An antibody Fv against a Bacillus CdiA-CT RNase A domain-containing protein

The starting design is an antibody Fv that sits on a Bacillus CdiA-CT RNase A domain-containing protein, mainly by laying its CDR-H2 loop across a hydrophobic patch where the target's helices meet its strands.

Target: MKRHVGKTDEELSQRLKKDLKITGSSTFKDRATAEKVASEVLKDPKNIKKVEKWLSDPKSRPTLALRYKGNGDVLGRSIERGSNTAEDVTNAKIVLKKGKDGEYILTGYPIK

Starting design: VH: EVQLQESGPSLVKPSQTLSLTCSVTGDYDRFSQVSWIRKFPGNKLEYMGYIFFEVIALYHPSLKSRISITRDTSKNQHYLQLSSVTTEDTATYYCANKGLLYWGEGTLVTVSA VL: DIVLTQSPATLSVTPGDSVSLSCRASQSVYDKLHWYQQKSHESPRLLIKYASTLLSGIPSRFSGSGSGTDFTLSINSVETEDFGMYFCQQSYKSIKTFGGGTKLEIK

The two are predicted to dock like this:
Amino acid sequence: MKRHVGKTDEELSQRLKKDLKITGSSTFKDRATAEKVASEVLKDPKNIKKVEKWLSDPKSRPTLALRYKGNGDVLGRSIERGSNTAEDVTNAKIVLKKGKDGEYILTGYPIK
Amino acid sequence: EVQLQESGPSLVKPSQTLSLTCSVTGDYDRFSQVSWIRKFPGNKLEYMGYIFFEVIALYHPSLKSRISITRDTSKNQHYLQLSSVTTEDTATYYCANKGLLYWGEGTLVTVSA
Amino acid sequence: DIVLTQSPATLSVTPGDSVSLSCRASQSVYDKLHWYQQKSHESPRLLIKYASTLLSGIPSRFSGSGSGTDFTLSINSVETEDFGMYFCQQSYKSIKTFGGGTKLEIK
Repeated sequence: MKRHVGKTDEELSQRLKKDLKITGSSTFKDRATAEKVASEVLKDPKNIKKVEKWLSDPKSRPTLALRYKGNGDVLGRSIERGSNTAEDVTNAKIVLKKGKDGEYILTGYPIK
Repeated sequence: EVQLQESGPSLVKPSQTLSLTCSVTGDYDRFSQVSWIRKFPGNKLEYMGYIFFEVIALYHPSLKSRISITRDTSKNQHYLQLSSVTTEDTATYYCANKGLLYWGEGTLVTVSA
Repeated sequence: DIVLTQSPATLSVTPGDSVSLSCRASQSVYDKLHWYQQKSHESPRLLIKYASTLLSGIPSRFSGSGSGTDFTLSINSVETEDFGMYFCQQSYKSIKTFGGGTKLEIK
């Protein structure tokens, strides 16, 4: 999650230049926002049911993506590949992973 | 490296709620999981369940109606509550880390009138 | 509901003997089977993870084998410190299960 917290627009642009495989580069405005989004996603009853089903099925995929639909408040900024301008973003994605030593948050980032 | 320690009453009366605390020190992460396991007289081990993140818990199906596993991240503590206990709940209770590599010392809980 | 059946329930041996402990799963757990030792008044100790991977600090006389439904813990030349309970445990499902245990005791 550090990759997606507190980055400037210039840092977002530099990441797009370094990693040609990603379609966008985004950052939460601060750690508190990222932690709040992660907590709210994981406390949402619909997402809890998805996680429980995912964990209970040993054949499920090693990752689970959960979408956070915001309320319009700005969570951070994003630059899409092919764009020269960063935009304020109000939604997010949190990705969980099954690890050998248990489950964890693999990554999280704000999105349009 | 993680250290875990169980605490709570050693004697509980039938029909009451058993409440235990697991204190975690060392390499603790607020999103780390802690498991609860108990060992019955006769050396039978039962995995009771675990907490995943702050609020997502999975429980052994036989306990689901009367078990609660929770955590307080500000205190690095995890809690087990088991309601409506009977003498069949007499066991040594352990908490353990994510991979069941580090275990607490265990605490014997006796359910008796 | 994955049931792990350990056999024998009790294994009486003399120090220096080599032994094998069996764990059979009611369905395939692939390689997600682990072995624990528990001595009197101690917490369980992980010996082997993922069927055959020996934990750091565990004597090389311990080894594990098997996959799917049939697993074996082997102890080559049992020492007096090895007596105690041995449990297998599956992690294929999120709610783990343990075998009933094998007691390794002195003859």

Numbering is sequential along each chain. Binder residues are marked heavy-chain or light-chain, and unmarked residues are the target's. Heavy-chain F52, F53, I56 and L58 cover L42, I48, V51, L55, L96 and I105, while heavy-chain E54 forms a salt bridge with K43. CDR-H3 reaches D101 to E103, and the light chain meets L55, P58 and K100. All structures and binding effects here are computed, and would need confirming by experiment.

The first step is heavy-chain K98N in CDR-H3, where the lysine lies against D101 and G102 and hydrogen-bonds to the E103 backbone. The variant is predicted to bind more strongly than the starting design, and it is kept. The asparagine only grazes D101, but heavy-chain Q33 gains a hydrogen bond to E103, and heavy-chain G99 a backbone-to-backbone one with D101. A shorter side chain may let its neighbours settle closer.

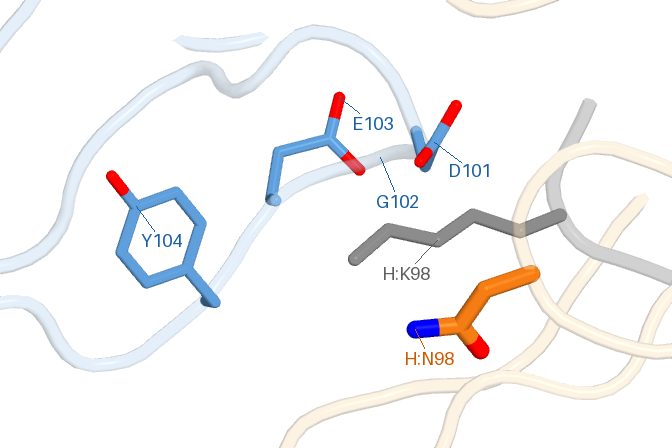
Heavy-chain K98N, with the old side chain gray, the new one orange and target residues D101 to Y104 blue. Here and below, any dashes link polar atoms that lie close in one sampled model; some don't hold up in repeat predictions, and the text doesn't count them.

Next come heavy-chain R30K and Q33A in CDR-H1. The arginine bonds to both the side chain and backbone of E35, and the glutamine to E103. With these mutations, the binder is expected to bind more avidly, and both carry forward. The lysine hydrogen-bonds to S39, the alanine has no steady contact, and heavy-chain N98 now reaches G102 and the E103 backbone. Either mutation could be responsible.

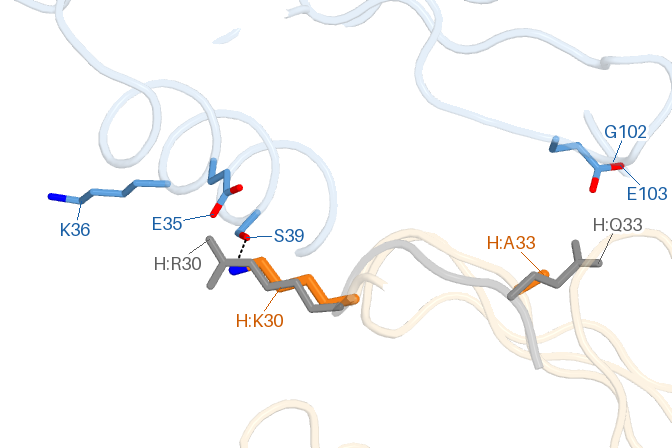
Heavy-chain R30K and Q33A with target residues E35, S39 and E103.

Heavy-chain F31L is paired with light-chain K93M. The phenylalanine rests on A38, L42 and I105, while the lysine just brushes P58. The complex is predicted to form more readily, so this becomes the best design so far. The leucine has no steady contact and heavy-chain K30 lets go of S39, but the methionine settles against P58, heavy-chain Y50 hydrogen-bonds to E103, and heavy-chain I56 reaches L42. A nonpolar partner plausibly suits the proline, though the mutations' effects cannot be separated.

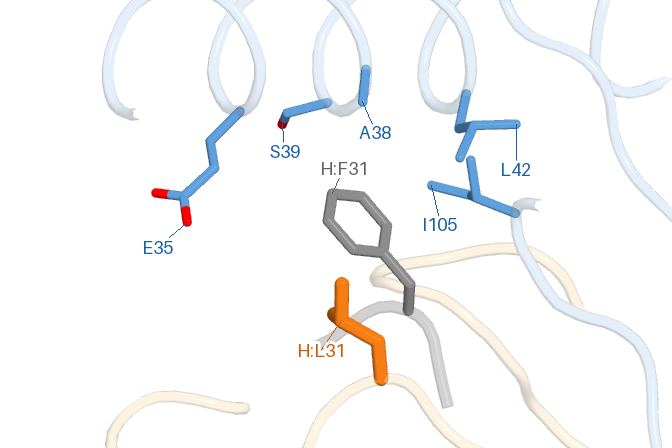
Heavy-chain F31L with target residues A38, L42 and I105.

Heavy-chain S32D and light-chain Y30D replace residues with no steady target contact. The modelled interaction loses much strength against the best design so far, and the pair is dropped. Neither aspartate engages the target, so the contacts leave this unexplained.

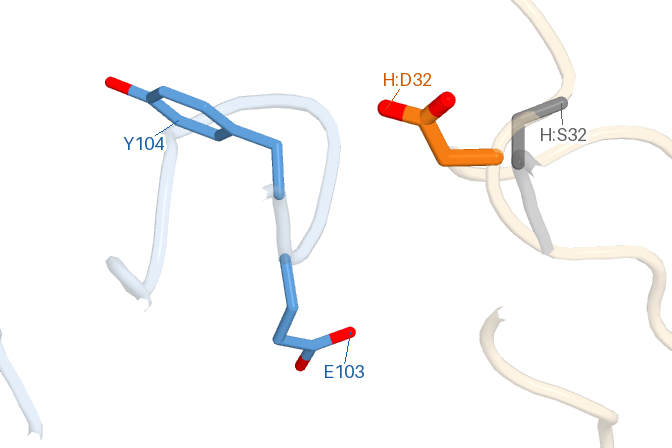
Heavy-chain S32D with target residues E103 and Y104.

The next step combines heavy-chain I56F with light-chain M93I. The original isoleucine nestles among L42, I48 and V51, and the methionine against P58. If tested, the pair is expected to come out far behind the best design so far, and it is discarded. No reliable bound arrangement emerges. The ring may be too large for the site, but the light-chain mutation could also matter.

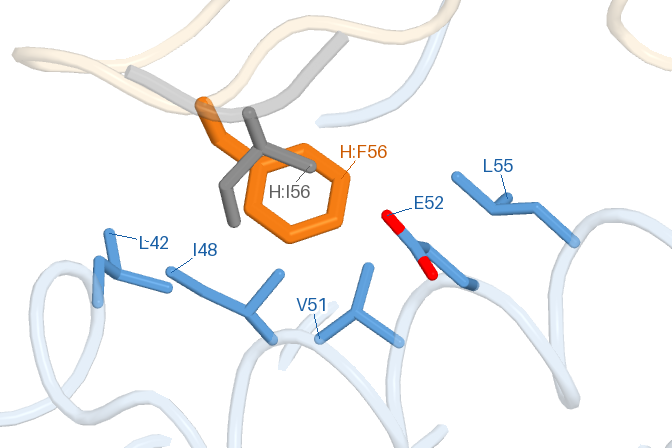
Heavy-chain I56F with target residues L42, I48 and V51.

Heavy-chain F52S and light-chain Y92R replace a phenylalanine lying on V51, L55 and E103 and a tyrosine lying on P58. Together they are a large predicted setback for binding and are not kept. The Fv docks differently, with the serine hydrogen-bonded to the I105 backbone and the arginine salt-bridged to E52. One or both rings probably help fix the original orientation.

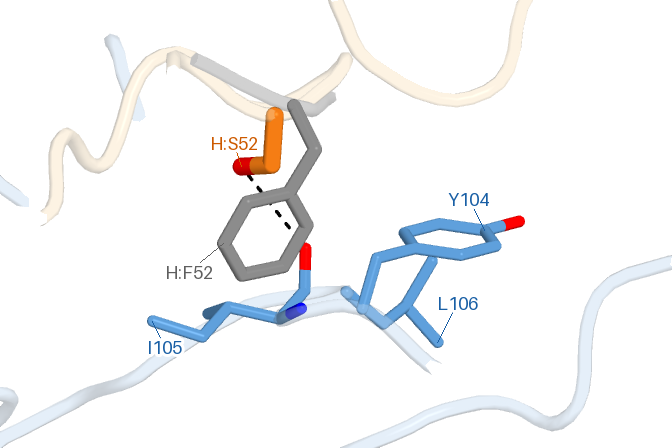
Heavy-chain F52S with target residues Y104, I105 and L106, the old binder laid onto the new pose.

Heavy-chain F53Y comes with light-chain S94G. The phenylalanine contacts L42, L96 and E103 to I105, and the serine hydrogen-bonds to the L55 backbone. This variant is predicted to show far weaker binding than the best design so far, and is set aside. The tyrosine retains only L42, the glycine releases L55, and heavy-chain Y50 and E54 lose their bonds to E103 and S39. A hydroxyl may fit poorly in this largely nonpolar pocket, and the serine's lost bond may add to the cost.

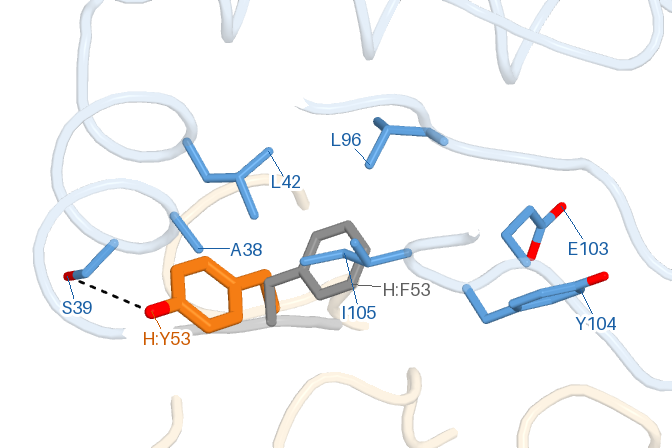
Heavy-chain F53Y with target residues L42, L96, Y104 and I105.

Heavy-chain I56R changes only the residue that meets L42, I48 and V51. With it, the modelled binder holds the target far less avidly, so isoleucine stays. The variant cannot be placed on the target with confidence. Like phenylalanine, arginine is probably too large here, and it also brings charge to a hydrophobic surface.

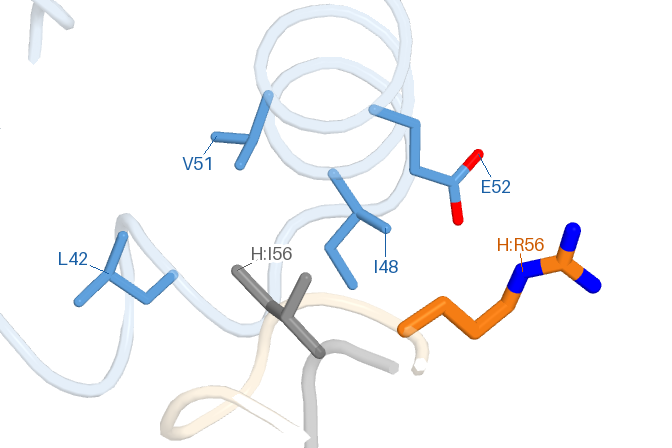
Heavy-chain I56R laid onto the earlier design's pose, with target residues L42, I48, V51 and E52.

Heavy-chain S32D is then tried alone, replacing a serine without steady target contact. The complex is expected to form less readily, and the mutation is dropped. The aspartate again finds no partner. Light-chain K49 gains a salt bridge to D101, but heavy-chain Y50 loses E103, suggesting an indirect effect. The loss is smaller than for the earlier pair, so light-chain Y30D probably contributed there.

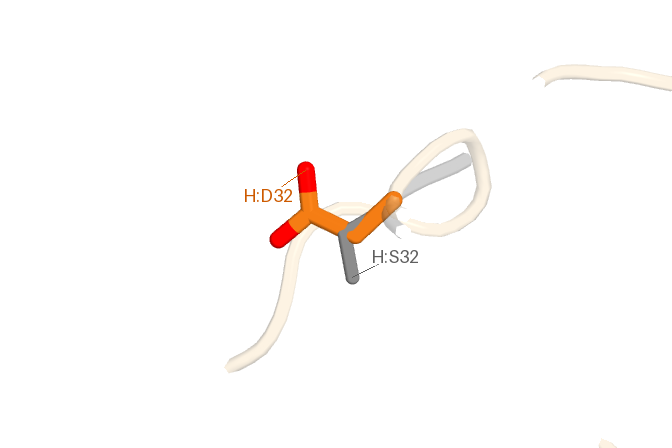
Heavy-chain S32D, with no target residue close enough to be drawn.

Heavy-chain F53D and G99N alter the ring seated among L42, L96 and E103 to I105, and a glycine that skims D101. The computed interaction is much weaker than that of the best design so far, and neither is kept. The asparagine hydrogen-bonds to D101, but the aspartate reaches only L42, and heavy-chain Y50 and F52 lose E103 and L55 respectively. The new bond probably cannot offset a short, charged residue in the pocket.

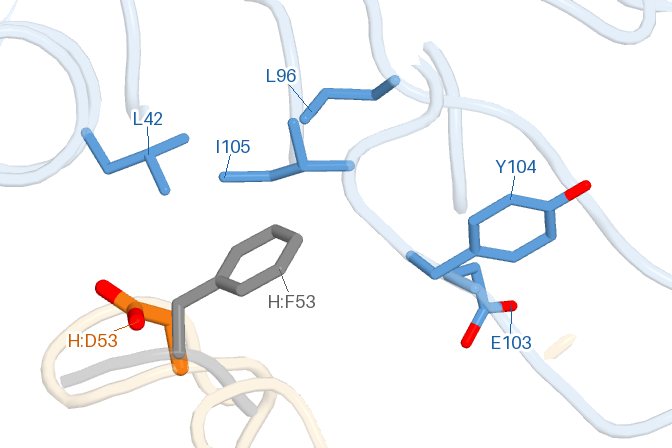
Heavy-chain F53D with target residues L42, L96 and E103 to I105.

Heavy-chain Y50W and light-chain Y92M replace tyrosines, the first hydrogen-bonded to E103 and the second resting on P58. In a test, the pair is predicted to finish far behind the best design so far, so it is left out. No dependable placement is found. Added bulk and a missing hydroxyl near E103, or the lost ring at P58, could be the cause.

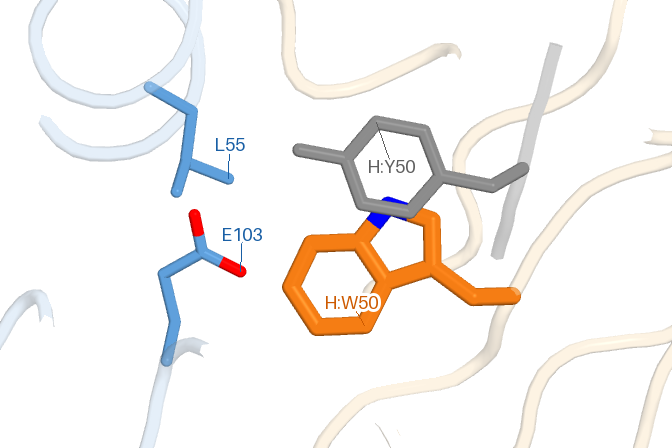
Heavy-chain Y50W with target residues L55 and E103.

Heavy-chain F53G changes the residue contacting L42, L96 and E103 to I105, this time alone. It is a predicted setback for binding, and phenylalanine stays. Glycine hardly reaches L42, heavy-chain F52 trades L55 for L96, and heavy-chain Y50 loses E103. Tyrosine, aspartate and glycine all give up most of the pocket, which suggests that it needs a large, nonpolar occupant.

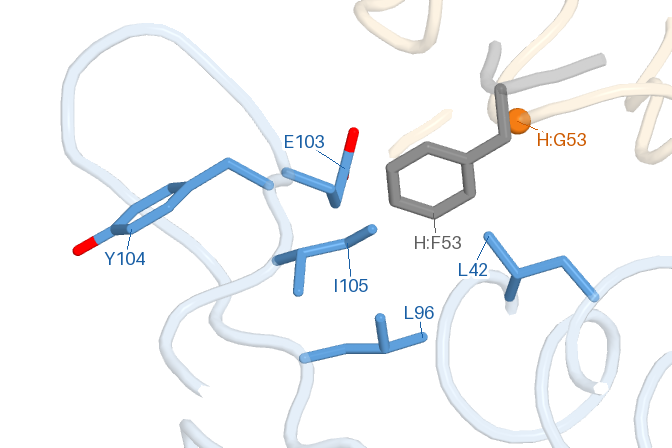
Heavy-chain F53G with target residues L42, L96 and E103 to I105.

Heavy-chain L58V is combined with light-chain Y50E. The leucine leans on L55, while the tyrosine lies along K100 and hydrogen-bonds to its backbone. With these mutations, the binder is expected to bind far less avidly, and neither carries forward. The valine scarcely reaches L55, the glutamate exchanges the backbone bond for a salt bridge with K100, and heavy-chain Y50 loses its bond to E103. An exposed charge pair may be worth less than the contacts given up.

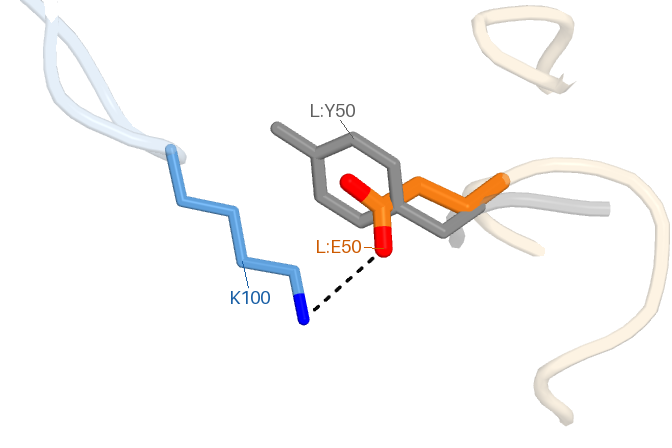
Light-chain Y50E with target residue K100.

Heavy-chain V55E and light-chain Y92I replace residues touching K43 and P58 respectively. The modelled complex forms far less readily, and the pair is discarded. The Fv shifts to another pose, with the glutamate faintly contacting M1, K2 and R31 and the isoleucine against K43. The new charge or the lost ring may have unsettled the original fit.

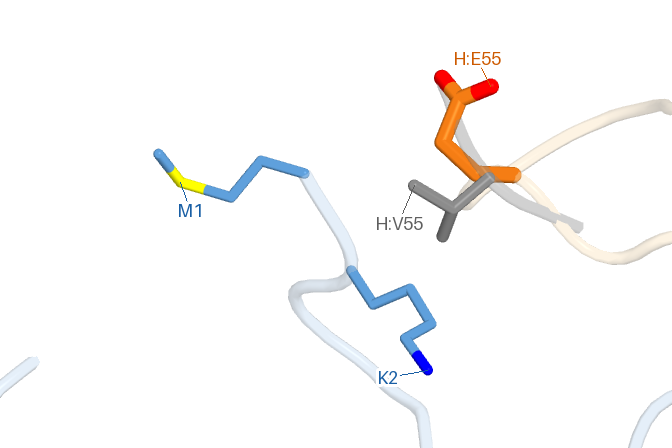
Heavy-chain V55E with target residues M1 and K2, the old binder laid onto the new pose.

Heavy-chain V55I lengthens the side chain beside K43. The predicted interaction keeps about the strength of the best design so far, so valine stays. The isoleucine retains K43 and adds I48, suggesting room for an extra methyl group but little reward for it.

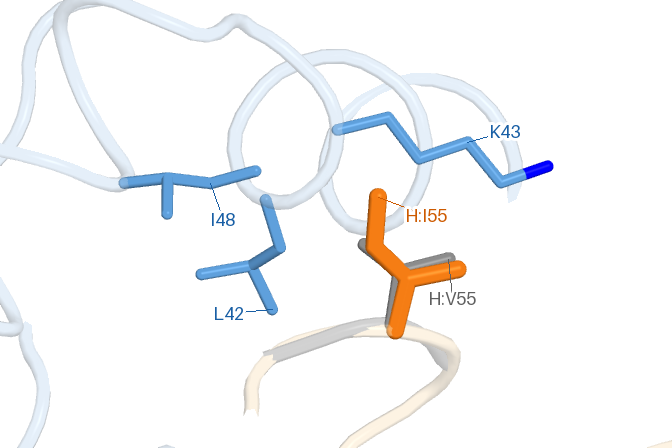
Heavy-chain V55I with target residues L42, K43 and I48.

The best design overall carries heavy-chain R30K, F31L, Q33A and K98N with light-chain K93M. It is predicted to bind far better than the start, with a confidently modelled interface.

Final design: VH: EVQLQESGPSLVKPSQTLSLTCSVTGDYDKLSAVSWIRKFPGNKLEYMGYIFFEVIALYHPSLKSRISITRDTSKNQHYLQLSSVTTEDTATYYCANNGLLYWGEGTLVTVSA VL: DIVLTQSPATLSVTPGDSVSLSCRASQSVYDKLHWYQQKSHESPRLLIKYASTLLSGIPSRFSGSGSGTDFTLSINSVETEDFGMYFCQQSYMSIKTFGGGTKLEIK

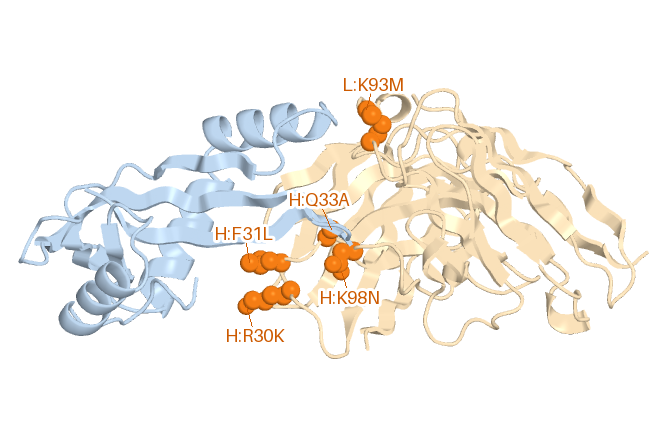
The final complex, with the target pale blue, the binder pale orange and side chains that differ from the start as orange spheres.

The predictions favor a hydrophobic CDR-H2 core: heavy-chain F53 among L42, L96 and I105, heavy-chain F52 over V51 and L55, a compact aliphatic heavy-chain I56 against L42, I48 and V51, and heavy-chain L58 on L55. Around it they favor polar partners, namely heavy-chain Y50 for E103, heavy-chain E54 for S39 and K43, and a short heavy-chain N98 for D101. Heavy-chain position 55 accepts valine or isoleucine. Light-chain Y92 and M93 cover P58, while light-chain Y50 and S94 bond to the backbone at K100 and L55. The evidence is most direct at heavy-chain positions 32, 53, 55, 56 and 98, which were mutated alone. The predictions argue against emptying the core or adding charge or bulk to it, against aspartate at heavy-chain position 32, and, less certainly, against trading aromatic contacts for salt bridges.